Side-chain changes in a minibinder against a RelE/ParE family toxin

The starting design was a helical minibinder of 63 residues, modelled against a RelE/ParE family toxin from a type II toxin-antitoxin system of Pseudomonadota.

Target: MKLVWLPAARRTRTALIEYIAKDSLAAALDQLSEIQNQVRNLEDHPEMGRVGRVSNTRELVVARTSFLIIYRIRHKARQIEILRVIHGAQRWPPKK

Starting design: MDLSKYTFKELAKIFGDEAAEKAFKEFMRESGSKDAEEIFKSLDEEDKELIMKAALLHYLRNN

This is the structural model for those sequences.
Amino acid sequence: MKLVWLPAARRTRTALIEYIAKDSLAAALDQLSEIQNQVRNLEDHPEMGRVGRVSNTRELVVARTSFLIIYRIRHKARQIEILRVIHGAQRWPPKK
Amino acid sequence: MDLSKYTFKELAKIFGDEAAEKAFKEFMRESGSKDAEEIFKSLDEEDKELIMKAALLHYLRNN
């Protein structure tokens, strides 16, 4: 299946990495690498993330980081859509 | 002045390619990891620019 990074996922990834880089550039680099490598595994293993708290989503815990990838599987399009990158302490789904 | 709203290319143009190069070299040295350069090379272009911008902003804040 093909990976698609939706705009909100790109924005949340950028924001989290920039936040980390303020304290440690090395940590920012390492965690960005972990996200890239572990998210690529979804191409071959779309169901490796747990069933998500939001309907029709799944959640991938990025090992060795505090990050969670919110994604969904588009079976007809043969795509995996990355919806958000969030910190594990972040409220998800957003409060209404 | 909020420099974070500029792209890496814009910042390098404003502060000079020499400053951008020094910032990146200092980042690679400060990481202390022999894997840092290999990790950076494995990133896609968007992520490379993200790291280069972060390095330049860090350098400018301290110089």
């Amino acid at each position: 299946m093909k990976l698609v990074w939706l705009p909100a996922a790109r924005r949340t990834r950028t924001a989290l990495i920039e936040y980390i880089a303020k304290d440690s550039l090395a940590a920012a680099l390492d965690q960005l690498s972990e996200i890239q490598n572990q998210v690529r595994n979804l191409e071959d293993h779309p169901e490796m993330g747990r069933v998500g708290r939001v309907s029709n989503t799944r959640e991938l815990v990025v090992a060795r980081t505090s990050f969670l990838i919110i994604y969904r599987i588009r079976h007809k399009a043969r795509q995996i859509e990355i919806l958000r990158v969030i910190h594990g302490a972040q409220r998800w789904p957003p409060k209404k | 002045m909020d420099l974070s709203k500029y792209t890496f290319k814009e910042l390098a143009k404003i502060f000079g390619d020499e400053a951008a190069e020094k910032a990146f070299k200092e980042f690679m040295r400060e990481s202390g990891s022999k894997d840092a350069e290999e990790i950076f090379k494995s990133l896609d272009e968007e992520d490379k620019e993200l790291i280069m911008k972060a390095a330049l902003l860090h350098y400018l804040r301290n110089n």

All structures and outcomes here were computed, and none was tested experimentally.

The binder sat mainly on its fourth helix. Its Phe27, Ile39, Leu43, Ile51 and His58 covered a nonpolar patch formed by target Leu25, Ala28, Leu29 and Leu32, while its Leu50 lay against target Thr14, Ile17 and Glu18. Salt bridges joined binder Glu46 and Asp47 to target Arg13, and binder Lys53 to target Glu18. Each step made one change to the incumbent, the best binder design so far.

1. Ile39→Lys. In helix 3, the isoleucine had rested on target Leu29. Once the change was made, the binder was predicted to bind more tightly. Lysine kept that contact, reached target Asp30 and Ser33, and formed a salt bridge with Asp30. Elsewhere, binder Ser42 gained a backbone hydrogen bond to target Arg40. A long side chain with a polar tip probably suited this edge of the patch. The variant became the incumbent.

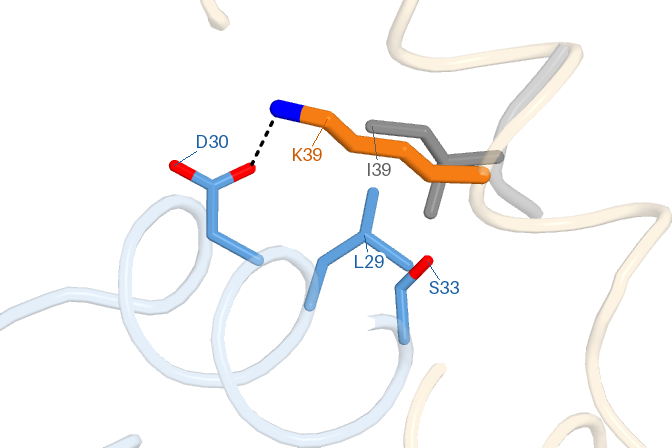
Ile39→Lys, with the old side chain in gray, the new one in orange, and target Leu29, Asp30 and Ser33 in blue. In every panel, a dashed line is a polar contact in that particular model; some don't hold up in repeat predictions, and the text doesn't count them.

2. Phe27→Val. This helix 2 ring had covered target Leu25, Ala26 and Leu29. Against the incumbent, predicted binding was equivalent. Valine only grazed Leu29, but binder Glu30 and Ala55 now met target Leu25, perhaps compensating. The change was not kept.

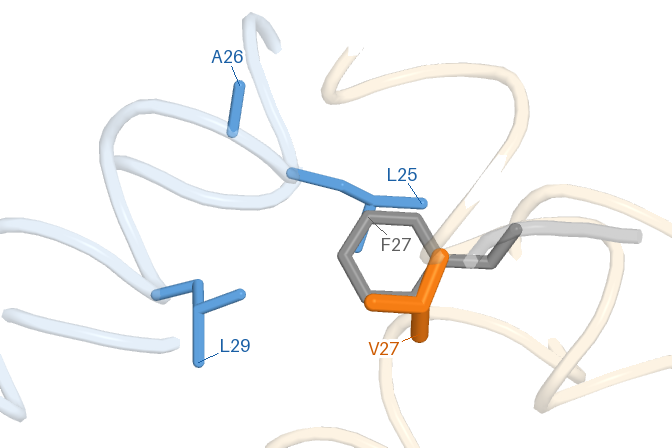
Phe27→Val beside target Leu25, Ala26 and Leu29.

3. Ser42→Ala. The serine, in helix 3, had made a backbone hydrogen bond to target Arg40. Following the change, modelled binding was essentially unaltered. Alanine made the same bond, suggesting that the hydroxyl was dispensable. The incumbent stood.

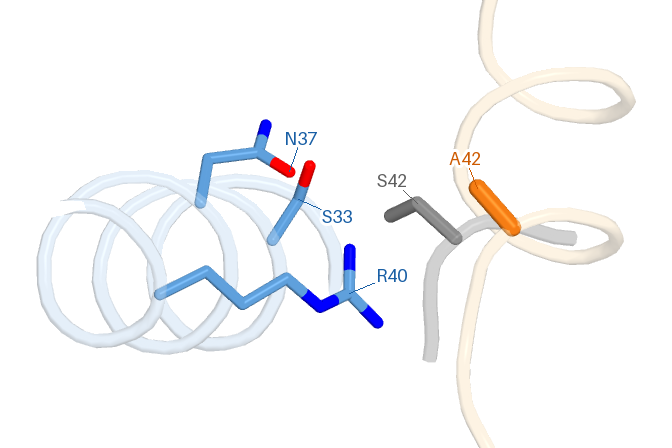
Ser42→Ala with target Ser33, Asn37 and Arg40.

4. Ala54→Ser. From helix 4, the alanine had scarcely reached target Ala21 and Leu25. Computationally, the variant bound comparably to the incumbent. Serine made the same marginal contacts, its hydroxyl apparently adding nothing useful, and it was set aside.

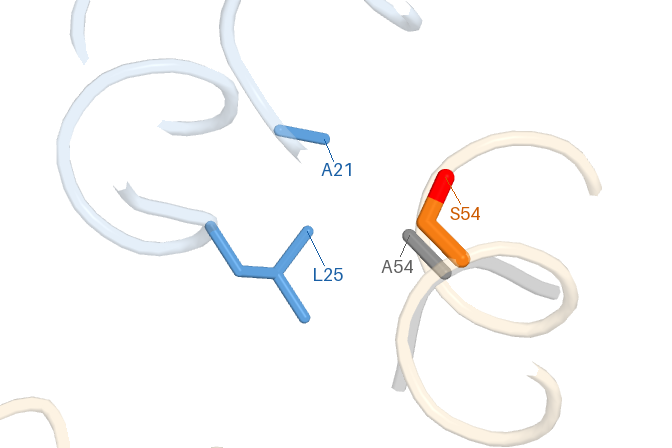
Ala54→Ser near target Ala21 and Leu25.

5. Phe40→Trp. The helix 3 phenylalanine had only brushed target Leu29. With tryptophan present, predicted binding appeared unaffected. The larger ring also stayed at the fringe of Leu29, which suggested a minor role in the interface. Phenylalanine was retained.

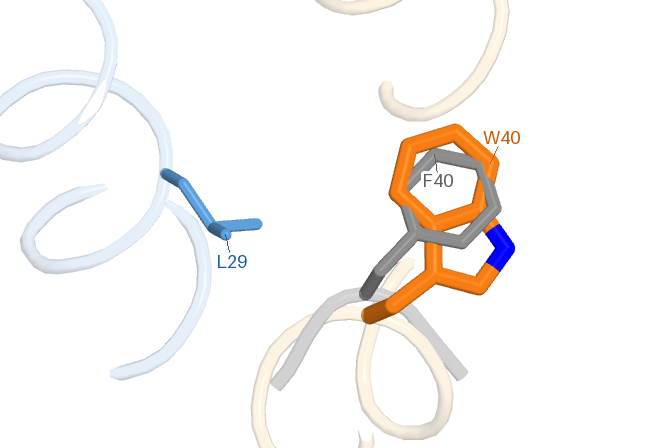
Phe40→Trp and target Leu29.

6. Asp44→Ser. This loop aspartate had formed a salt bridge with target Arg13 and a hydrogen bond with target Gln36. Once serine was in place, the binder was expected to bind much as before. The bridge disappeared, while binder residues 42 and 44 made backbone hydrogen bonds to Gln36, possibly offsetting the loss. The incumbent was unchanged.

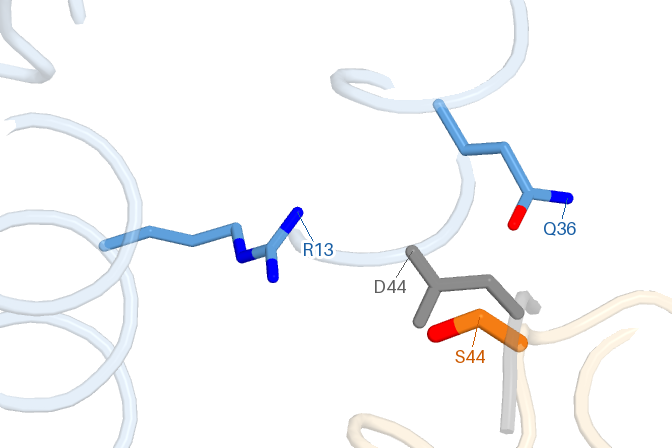
Asp44→Ser with target Arg13 and Gln36.

7. Asp44→Glu. The same aspartate, partner to target Arg13 and Gln36, was lengthened by one carbon. Versus the incumbent, computed binding was about equal. Glutamate paired with target Arg40 instead of Arg13 and made a backbone hydrogen bond to Gln36. The loop seemed able to trade polar partners at little cost. Aspartate stayed.

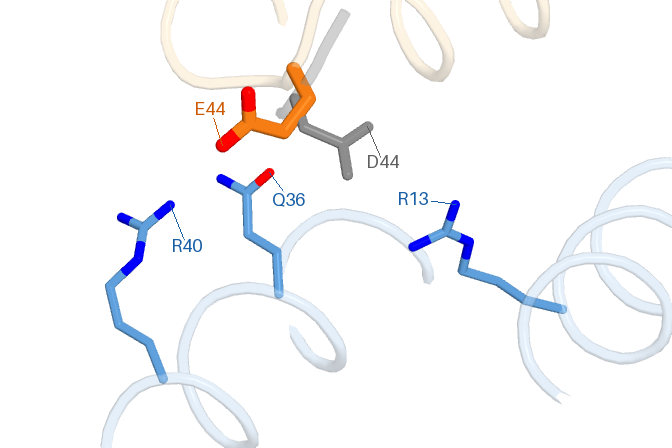
Asp44→Glu with target Arg13, Gln36 and Arg40.

8. Phe27→Trp. The phenylalanine had lain across target Leu25, Ala26 and Leu29. Following the change, predicted binding was reduced. Tryptophan held only Leu25, and binder Ser42 lost its bond to target Arg40. Since valine had shed contacts here without penalty, the bulk of the indole was the likelier problem. The change was dropped.

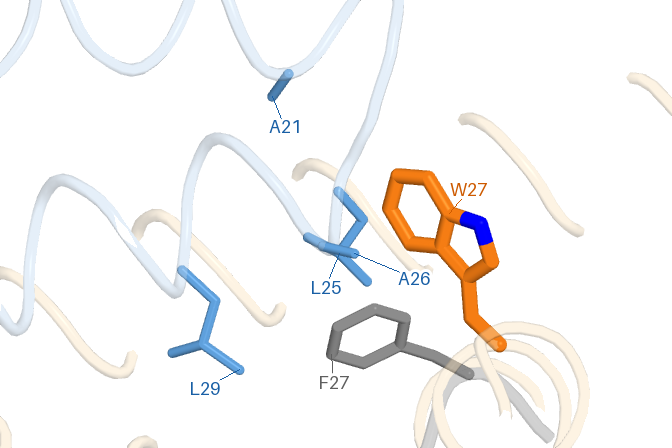
Phe27→Trp beside target Ala21, Leu25, Ala26 and Leu29.

9. Ala54→Leu. The alanine methyl had made only glancing contact with target Ala21 and Leu25. Computationally, the binder carrying leucine bound more favorably than the incumbent. Leucine settled against both residues and target Glu18, probably filling space that alanine and serine were too short to occupy. This design, which also carried Lys39, became the incumbent.

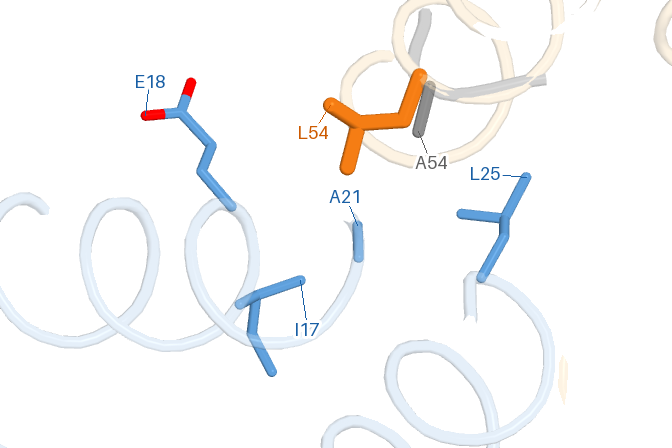
Ala54→Leu with target Ile17, Glu18, Ala21 and Leu25.

10. Phe27→Met. The ring had still spanned target Leu25, Ala26 and Leu29. In the presence of methionine, modelled binding appeared unaffected. Like tryptophan, it touched only Leu25, supporting the inference that rigid bulk mattered more here than lost contacts. It was not carried forward.

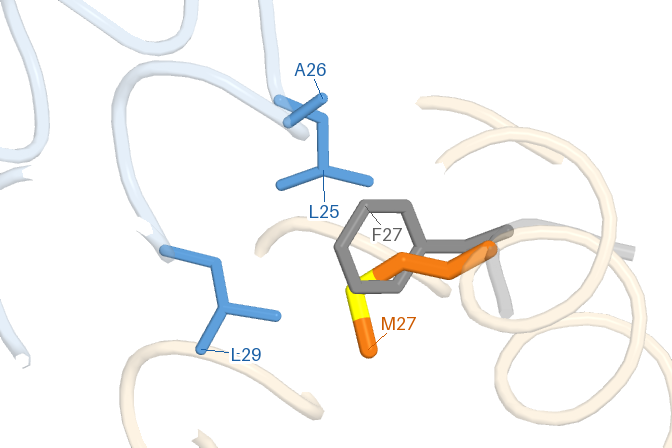
Phe27→Met beside target Leu25, Ala26 and Leu29.

11. Leu43→Phe. This loop leucine had nestled against target Leu32 and Ser33. Once it was replaced, the binder was predicted to bind more loosely. Phenylalanine additionally reached target Leu29 and Gln36, but binder Ile51 came away from Leu29. The ring may have gained its contacts by disturbing the fit of its neighbors. Leucine was kept.

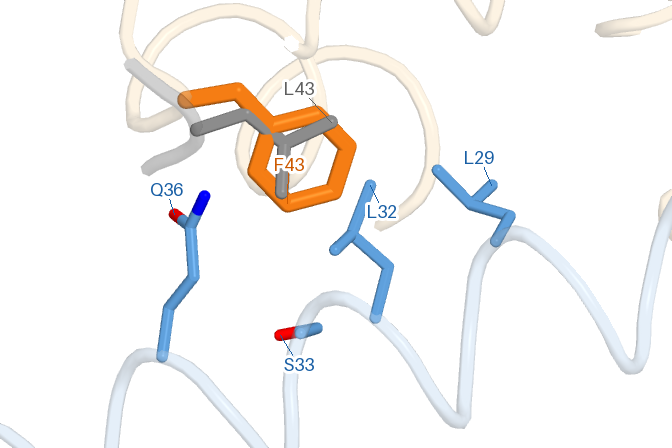
Leu43→Phe among target Leu29, Leu32, Ser33 and Gln36.

12. Glu46→Arg. The helix 4 glutamate had formed salt bridges with target Arg10 and Arg13. Against the incumbent, computed binding was weaker. The new arginine still touched Arg10 but brought positive charge close to both target arginines, presumably turning attraction into repulsion. The incumbent stood.

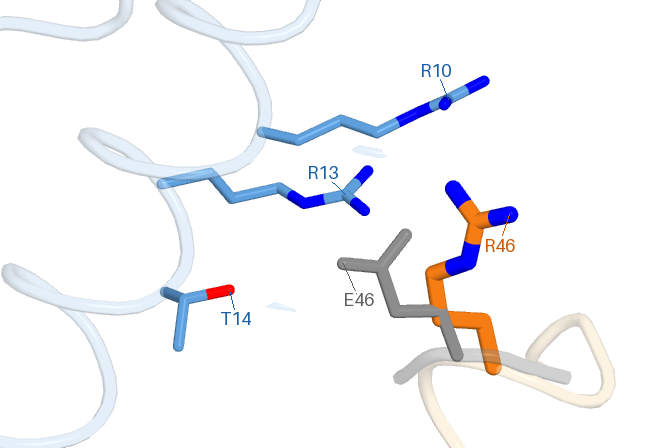
Glu46→Arg with target Arg10, Arg13 and Thr14.

13. Leu43→Arg. The leucine had contacted target Leu32 and Ser33. Following the change, predicted binding was greatly reduced. The binder could not be placed reliably, so no new contacts could be read. The cost of burying a charge against Leu32 was one plausible cause. The change was discarded.

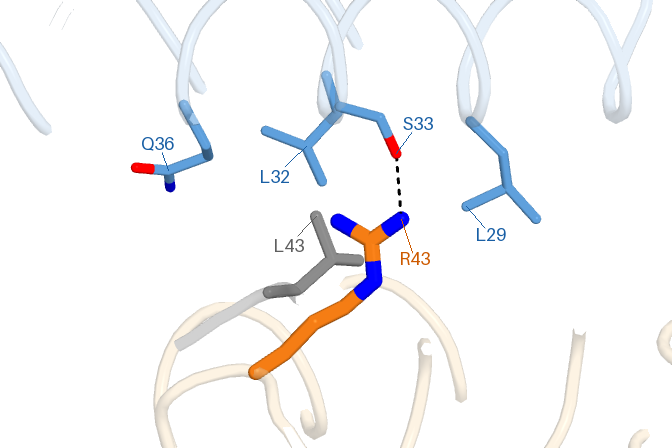
Leu43→Arg with target Leu29, Leu32, Ser33 and Gln36.

14. Leu43→Ser. A small polar residue replaced the leucine that had sat on target Leu32 and Ser33. Computationally, this binder bound far less favorably than the incumbent. Serine found no consistent partner on the target, and binder Lys39 lost its packing against target Leu29 and Asp30. Together, the substitutions at this position suggested a nonpolar anchor with a narrow tolerance for shape. Leucine remained.

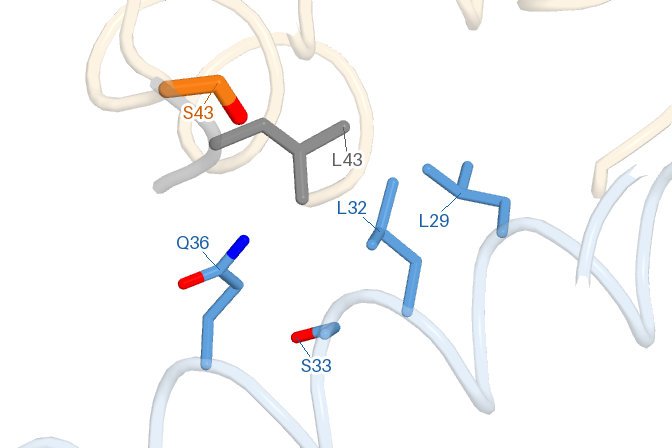
Leu43→Ser with target Leu29, Leu32, Ser33 and Gln36.

15. Lys39→Gln. The lysine had run along target Leu29, Asp30 and Ser33, pairing its charge with Asp30. With glutamine present, predicted binding appeared unaffected. It touched the same residues and replaced the salt bridge with a hydrogen bond, so a polar partner for Asp30 seemed sufficient, charged or not. Lysine stayed.

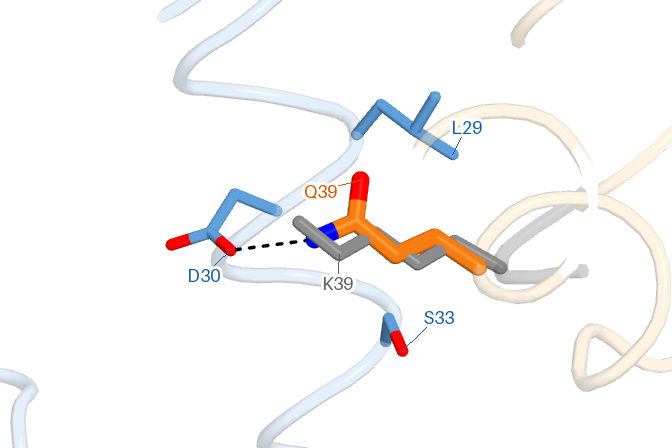
Lys39→Gln along target Leu29, Asp30 and Ser33.

16. Glu46→Leu. The glutamate had bridged target Arg10 and Arg13. Once leucine took its place, the binder was expected to hold the target more loosely. Leucine merely skimmed Arg10, and a new salt bridge from binder Asp44 to that arginine evidently fell short of compensating. Since neutral and positive replacements both fared worse, the negative charge itself probably mattered. Glutamate was retained.

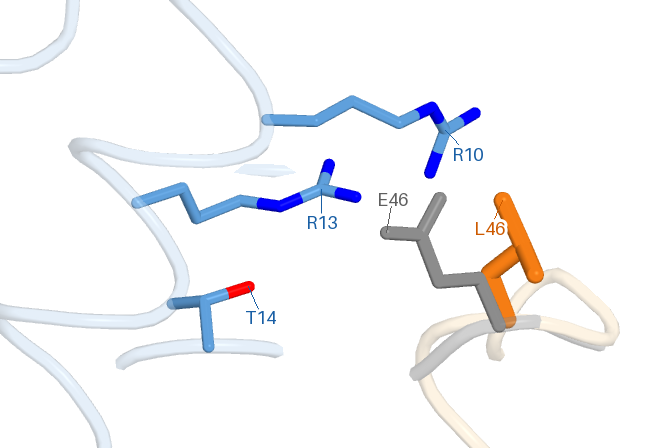
Glu46→Leu with target Arg10, Arg13 and Thr14.

17. Asp47→Asn. In helix 4, the aspartate had lain against target Arg13 and Leu32, with a salt bridge to Arg13 and a hydrogen bond to target Gln36. Versus the incumbent, predicted binding was stronger. Asparagine kept Leu32 and Gln36 but let go of Arg13. Binder Ser42 and Asp44 gained backbone hydrogen bonds to Gln36, while binder Leu50 and Leu54 lost some packing. The contacts did not clearly explain the gain, though a neutral amide may have been easier to bury beside Leu32. The variant became the incumbent.

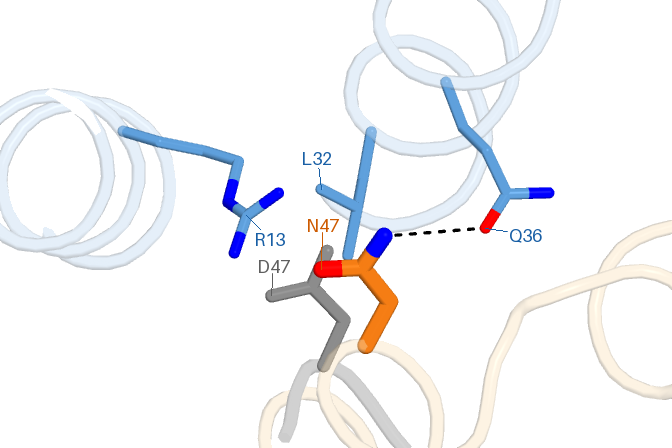
Asp47→Asn with target Arg13, Leu32 and Gln36.

The best design overall carried Ile39→Lys + Ala54→Leu + Asp47→Asn. It was predicted to bind far better than the starting design, and its interface was modelled with confidence.

Final design: MDLSKYTFKELAKIFGDEAAEKAFKEFMRESGSKDAEEKFKSLDEENKELIMKLALLHYLRNN

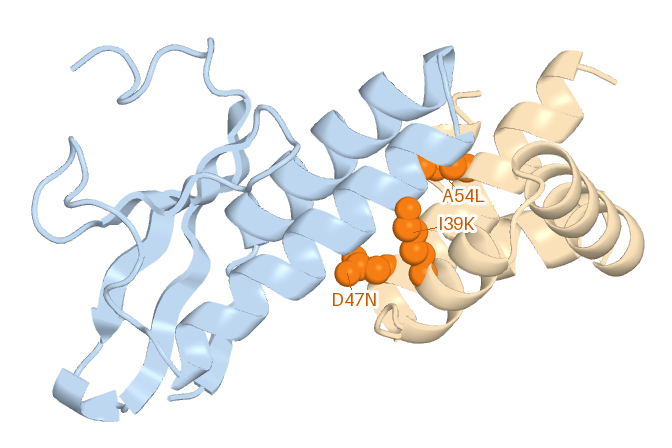
The final complex, with the target in pale blue, the binder in pale orange, and binder Lys39, Asn47 and Leu54 as orange spheres.

On this target, the predictions favored well-fitted nonpolar side chains flanked by complementary polar ones. Binder position 43 was the most sensitive tested and called for leucine against target Leu32. Leucine at binder position 54 extended the packing over target Ile17, Glu18 and Ala21. Among the binder's polar positions, the predictions preferred lysine or glutamine at 39 facing target Asp30, glutamate at 46 facing target Arg10 and Arg13, and asparagine over aspartate at 47 beside target Leu32 and Gln36. Binder Leu50, Ile51, Lys53 and His58 also lined the final interface but were never varied, while positions 40, 42 and 44 tolerated the changes tried. The predictions disfavored tryptophan at binder position 27, loss of the acid at 46, and phenylalanine or, above all, arginine or serine at 43.